Designing a minibinder against a MarR-type domain

The target is an HTH MarR-type domain-containing protein from Flavobacteriales, a member of a family of bacterial transcription regulators. Its site is mostly helical, with flanking loops, and mixes hydrophobic, polar and charged side chains.

The target sequence: MNVEEIIRTTKKIPLETRTIIHMQLVNNKIMEAISNALKPYGVSLQQFNVLRILRGQKGQPANLSTLNERMVTKMSNTTRLVDKLLNKGYVNRCVCESNRRKVEIGITDQGMKALIKMDNAVSSAEKNVVSNLTQKELRILNQLLDKF

The starting binder, 93 residues long: SKEEAIEELKEVAEKVIKAADEDAKEPIKKKFDQAIDIVRKQNDDSSKDAKELAEIVIEEFRRVLKLVKKLGADDAEQQLQSALNLQLLMARL

Every structure and binding effect described here comes from computer prediction, with no laboratory measurement behind it.

At the start, the binder's fourth helix and tail lay L86, L89, M90 and L93 against target L25, I21, I7 and I13, respectively. Binder E11 and D21 form salt bridges with target R8 and K84. Each mutant is made from the running best and compared with it.

What does D74S+Q78N+L93K do? It is predicted to be harmful, and no reliable bound arrangement emerges. Binder D74 had hydrogen-bonded to target S44 and rested against target M75 and L81, while Q78 only grazed the surface. Losing the acid may matter, as may placing a charged lysine beside hydrophobic target I13. The starting design stays.

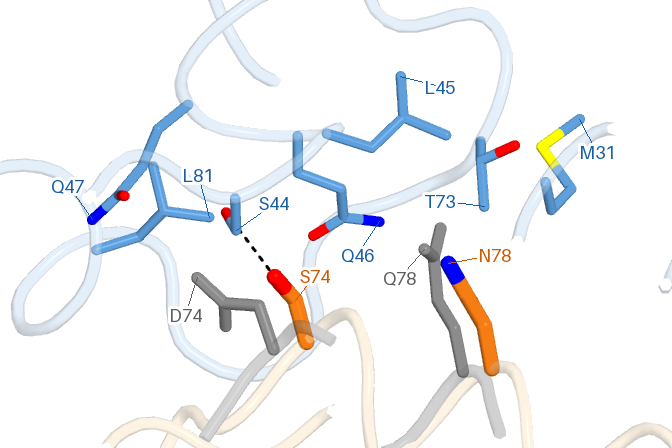
D74S and Q78N near target M31, S44, Q46 and L81, with old side chains in gray, new ones in orange and target residues in blue. Dashes in these pictures mark polar contacts in a single prediction; the text follows the consensus of the predictions, so the two can differ.

How does L71Y+D74V+D75Q fare? It too is predicted to be damaging, with no dependable placement. Binder L71 was peripheral, but D74 and D75 hydrogen-bonded to target S44 and the backbone of target L45. Valine's side chain cannot hydrogen-bond, and glutamine is longer and uncharged, so both plausibly fit this polar patch less well.

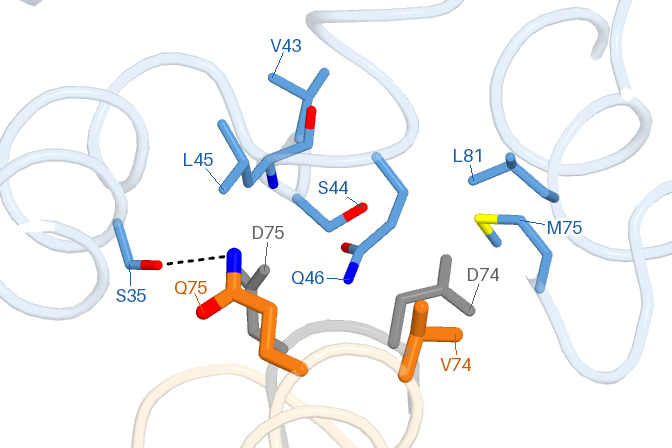
D74V and D75Q beside target S35, S44, L45 and L81.

What about E77D+L93S? The pair is predicted to be harmful, again without a trustworthy complex. Binder E77 only brushed target M75, whereas L93 leaned on target I13. Replacing that greasy contact with a small polar serine is the likelier cause, though neither change is tested alone.

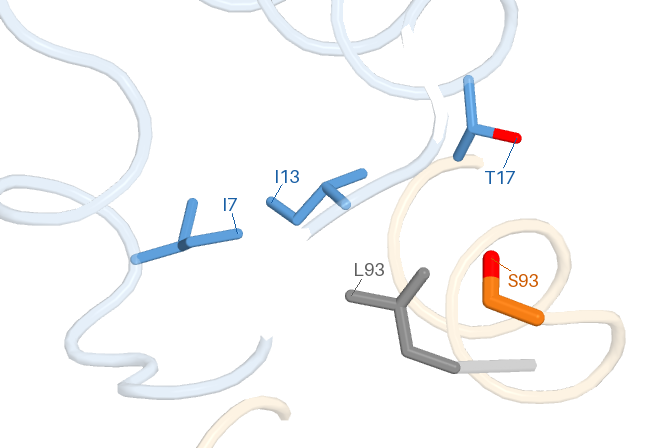
L93S near target I7, I13 and T17.

Does D21S+D74E+S82I help? It is predicted to be damaging, and the binder's position becomes uncertain. Serine cannot keep binder D21's salt bridge to target K84, and isoleucine cannot reproduce binder S82's hydrogen bond to target N28. Position 74 remains acidic, but its contribution cannot be separated out.

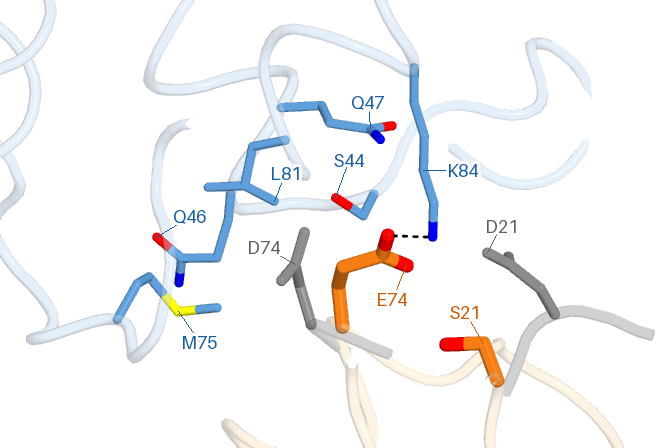
D74E and D21S with target S44, Q47, L81 and K84.

What happens with K18Y+D74E+S82N+L93M? This mutant is predicted to be advantageous and becomes the running best. The longer binder E74 hydrogen-bonds to target Q47, forms a salt bridge with target K84 and nestles against target S44 and L81. Binder Y18 keeps a backbone hydrogen bond to target K39 and now lies against it. Binder N82 adds close contact to the hydrogen bond with target N28, and binder M93 spans target I13 and T17. Elsewhere, binder E8 pairs with target R8 and binder Q79 hydrogen-bonds to target E32. The credit is shared, but D74E's presence here suggests that its companions caused the previous setback.

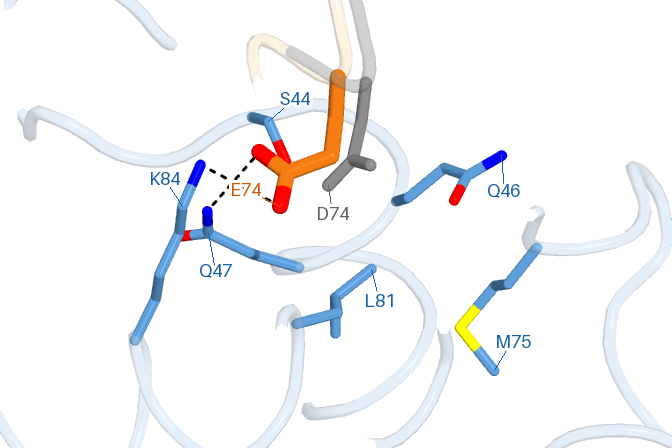
D74E among target S44, Q46, Q47, L81 and K84.

Where does A73S+Q79M+L88I lead? It is predicted to be helpful, and all three changes are carried forward. Binder M79 trades the hydrogen bond to target E32 for packing against that residue. Binder S73 still only skims target K84, and position 88 remains out of steady contact. Binder E4 and Y18 gain contact with target R8 and N36, respectively, while binder L89 loses target I20. The contacts offer no single clear explanation.

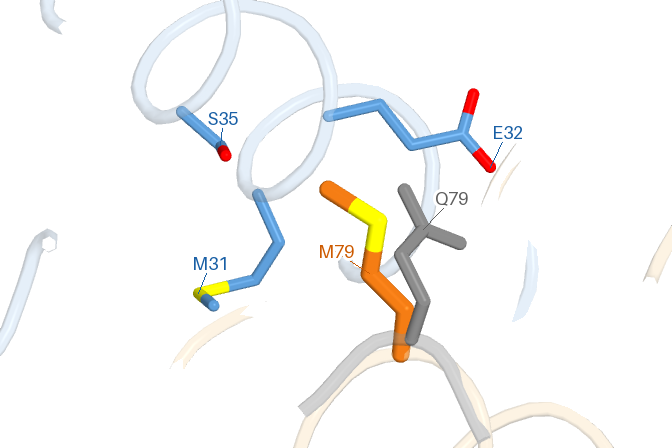
Q79M beside target M31, E32 and S35.

What comes of K15R+E74R+Q78R? The prediction is that it is severely damaging, with no credible bound structure. Binder E74's salt bridge partner is target K84, which an arginine would be expected to repel. The mutant also alters binder K15, paired with target E32, and puts a bulky charge where binder Q78 met hydrophobic target M31.

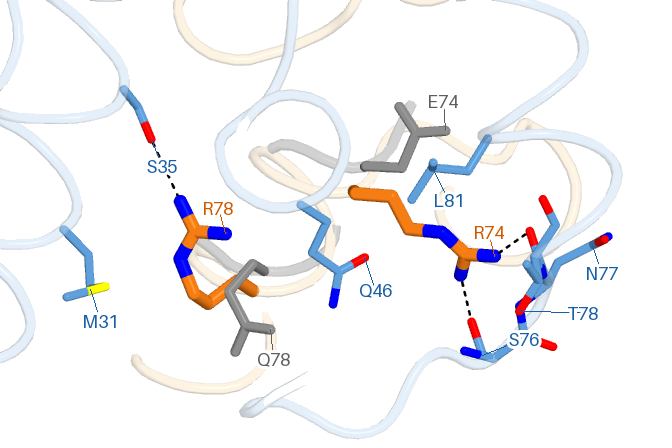
E74R and Q78R near target M31, Q46, S76 and L81.

How about E11V+Y18W+D21E+S73D? This set is predicted to be harmful. Binder W18 extends its contacts to target S35, and binder E21 keeps the salt bridge to target K84. However, binder V11 gives up the bridge to target R8, binder D73 makes no lasting contact, and binder D75 loses a hydrogen bond to target S35. The lost polar pairings may outweigh the larger ring's extra surface.

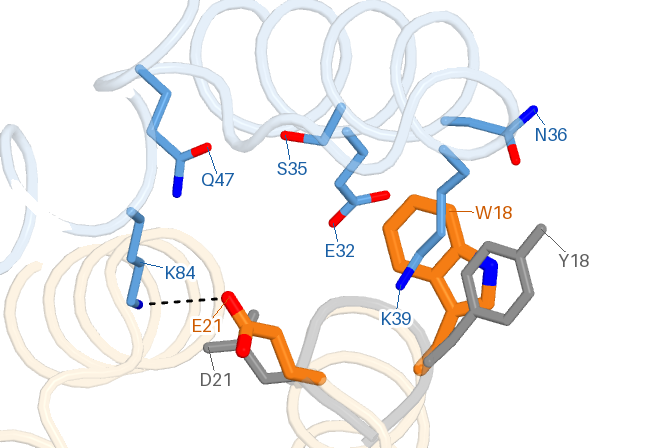
Y18W and D21E with target S35, N36, K39 and K84.

What is the effect of D75T+L86F? It is predicted to be very harmful, and the binder shifts. Binder T75 still hydrogen-bonds to target S35 but loses the aspartate's hold on target S44 and the L45 backbone. Binder F86 leaves target L25 for I7 and I21. New contacts form at target R80 and K11, while the salt bridges from binder E8 and E11 to target R8 disappear.

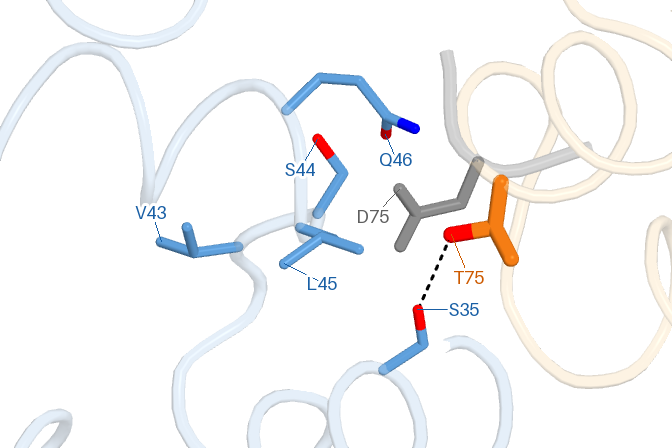
D75T beside target S35, S44, L45 and Q46.

How does E4W+Y18M+A19Q+E74R turn out? It is predicted to be highly damaging, leaving no reliable docking. The charge at binder position 74 is again reversed, the Y18 ring no longer covers target N36 and K39, and tryptophan replaces an acid beside target R8. Binder A19 had little contact to lose. The charge reversal is a natural suspect, though not an isolated one.

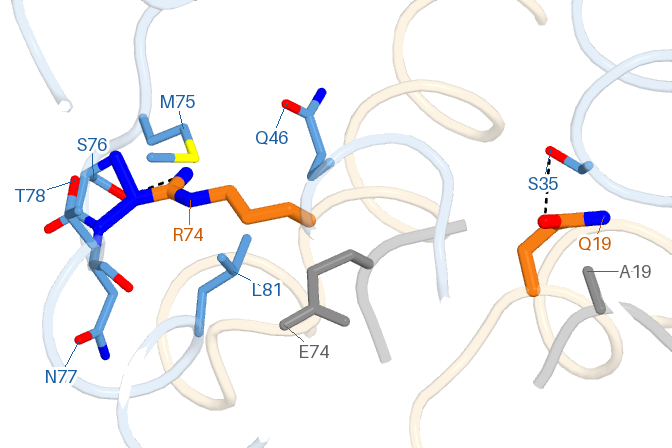
E74R and A19Q near target S35, Q46, M75 and L81.

And E4R+E74Q+N82R+L86Y? This mutant is also predicted to be strongly harmful, with no convincing complex. Binder Q74 has glutamate's shape but cannot form its salt bridge, and binder R4 brings positive charge toward target R8. Larger side chains at binder positions 82 and 86 may also crowd target N28 and L25.

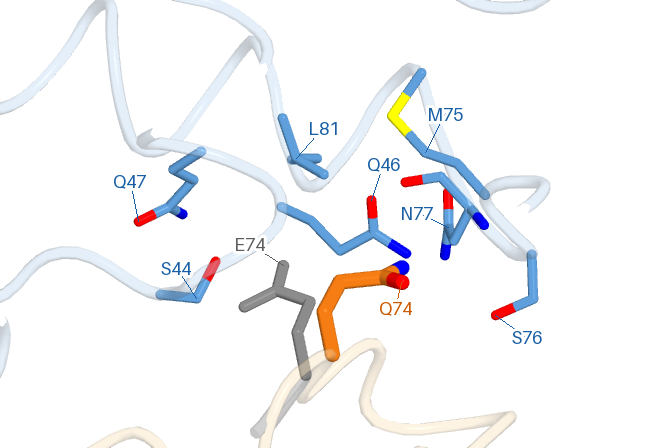
E74Q among target S44, Q46, Q47 and L81.

What does A20S+S73Q+M93L bring? It is predicted to be very damaging, and the binding arrangement becomes unclear. Binder A20 bonded to target K39 through its backbone, S73 was marginal, and M93, which touched target I13 and T17, simply returns to leucine. These contacts do not explain so large a drop.

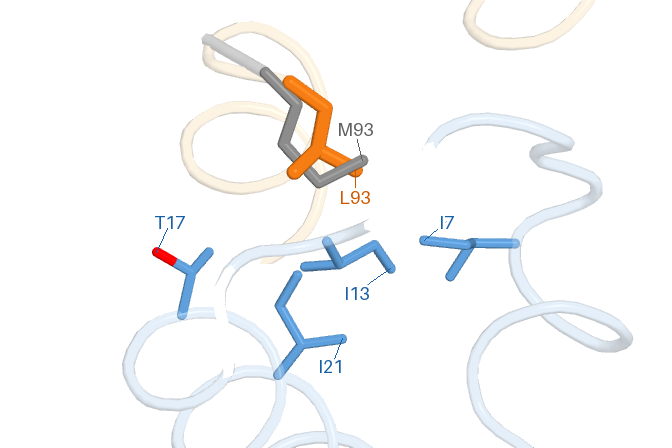
M93L near target I7, I13, T17 and I21.

Is S73R+E74S any different? It is likewise predicted to be highly harmful, although the binder still docks. Binder S74 hydrogen-bonds to target S44 and touches Q46, but loses target Q47, L81 and K84. Binder R73 merely grazes target N77. Serine appears to lack both the reach and the charge that glutamate supplies here.

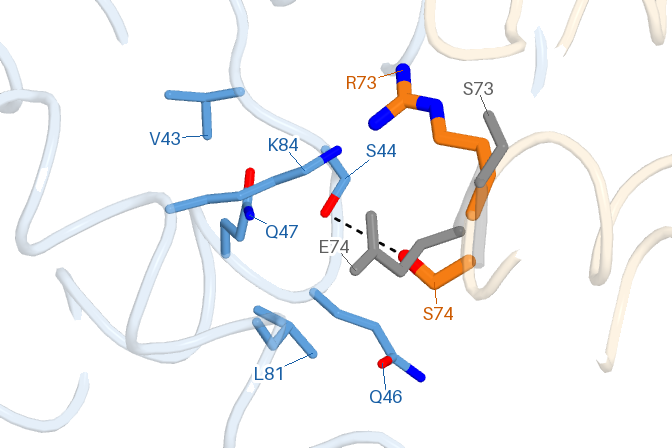
E74S and S73R with target S44, Q46, Q47 and K84.

What follows from N82S+L86F? The pair is predicted to be severely damaging. The shorter binder S82 hardly reaches target N28, and binder E4 loses target R8. Binder F86 touches target I7 and I21 as well as L25, so broader hydrophobic contact is evidently not enough. Every mutant with an aromatic ring at position 86 has fared much worse, hinting that leucine's shape fits better, though other changes always came along.

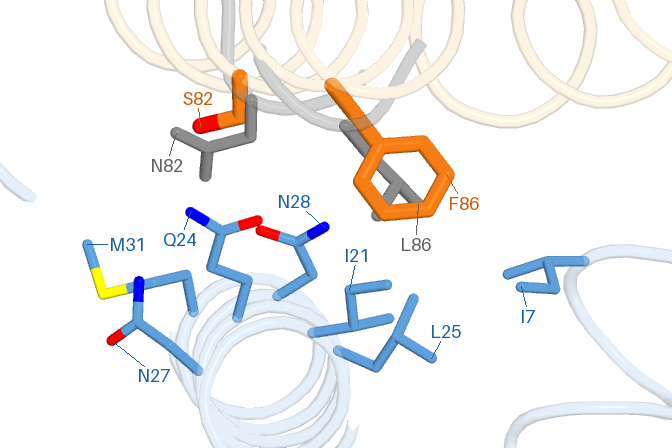
L86F and N82S beside target I7, I21, L25 and N28.

How does E4S+M90I perform? It is predicted to be advantageous and becomes the running best. Binder I90 keeps the contact with target I7, which binder M93 now joins, while binder S4 largely withdraws from target R8. The branched isoleucine may seat the tail more snugly, but either change could be responsible.

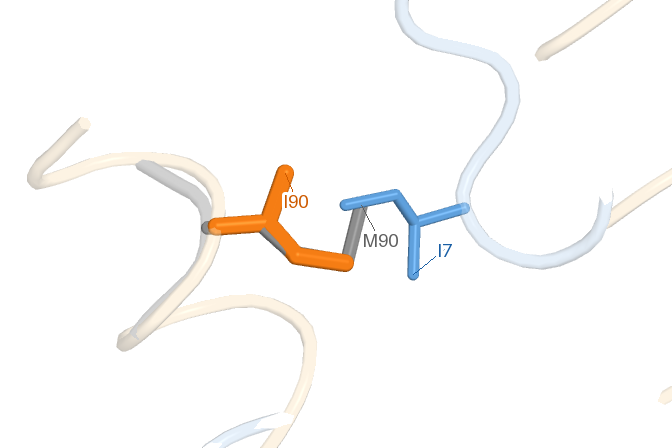
M90I beside target I7.

What about S4A+M79F+N85K? This combination is predicted to be harmful, and the binder moves. Binder F79 keeps target E32 but exchanges M31 for S35, binder K85 settles against target Q24, and binder A4 has no steady partner. Binder D23 gains a salt bridge to target K84, but E8 and E11 lose theirs to target R8, and binder K15 loses contact with target E32. The ring may fit less readily than flexible methionine.

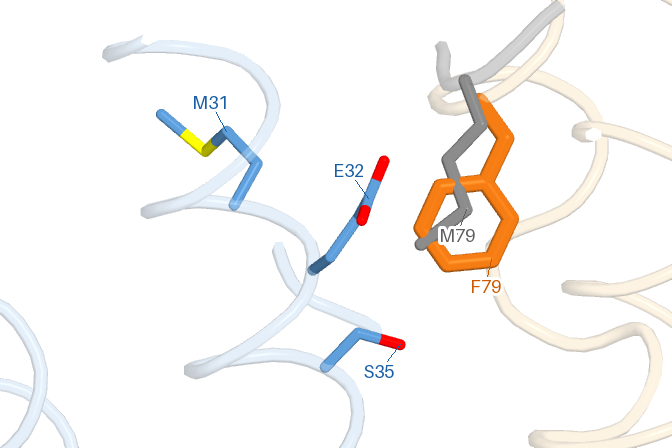
M79F near target M31, E32 and S35.

What does Y18Q+K70R+D75S+I90L do? It is predicted to be strongly damaging, again with a shifted binder. Binder Q18 lets go of target N36 and K39, which binder R70 now contacts, and binder L90 still meets target I7. Binder S75 loses the hydrogen bonds to target S35 and the L45 backbone, and the salt bridges to target R8 vanish. Losing both the tyrosine and the aspartate plausibly unseats the interface.

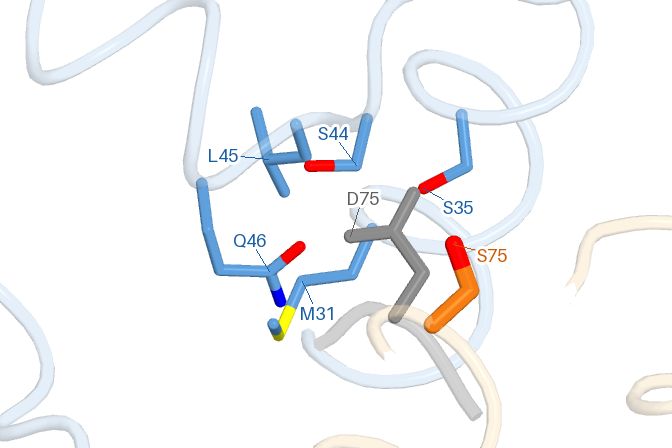
D75S among target M31, S35, S44 and L45.

The best design overall is the one reached with E4S+M90I. It carries E4S+K18Y+A73S+D74E+Q79M+S82N+L88I+M90I+L93M, has a confidently modelled interface and is predicted to be far better than the start.

Its sequence: SKESAIEELKEVAEKVIYAADEDAKEPIKKKFDQAIDIVRKQNDDSSKDAKELAEIVIEEFRRVLKLVKKLGSEDAEQMLQNALNLQILIARM

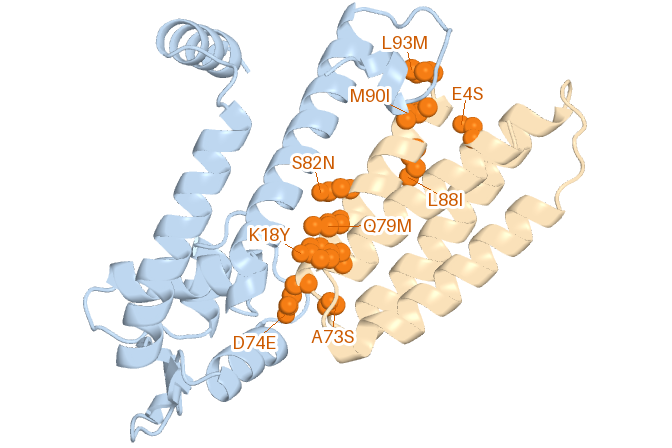
The final complex, with the target in pale blue, the binder in pale orange and side chains that differ from the start as orange spheres.

For this target, the predictions favor an acidic pair at the start of the binder's fourth helix: glutamate at 74, reaching target S44, Q47 and K84, and aspartate at 75, bonding to target S35 and the L45 backbone. Farther along, they favor methionine at 79 against target M31 and E32, and asparagine at 82 against target N28. Non-aromatic hydrophobic residues follow, with binder L86, L89, I90 and M93 covering target L25, I21, I7 and I13. Elsewhere, binder Y18 lies over target N36 and K39, and complementary charges link binder E8 and E11 to target R8, binder K15 to target E32, and binder D21 to target K84.

Since changes always came in groups, these preferences are inferences. The predictions argue against removing either acid at binder positions 74 and 75, placing aromatic rings at 79 or 86, making 93 polar, or trading the salt bridges to target R8 for contacts elsewhere.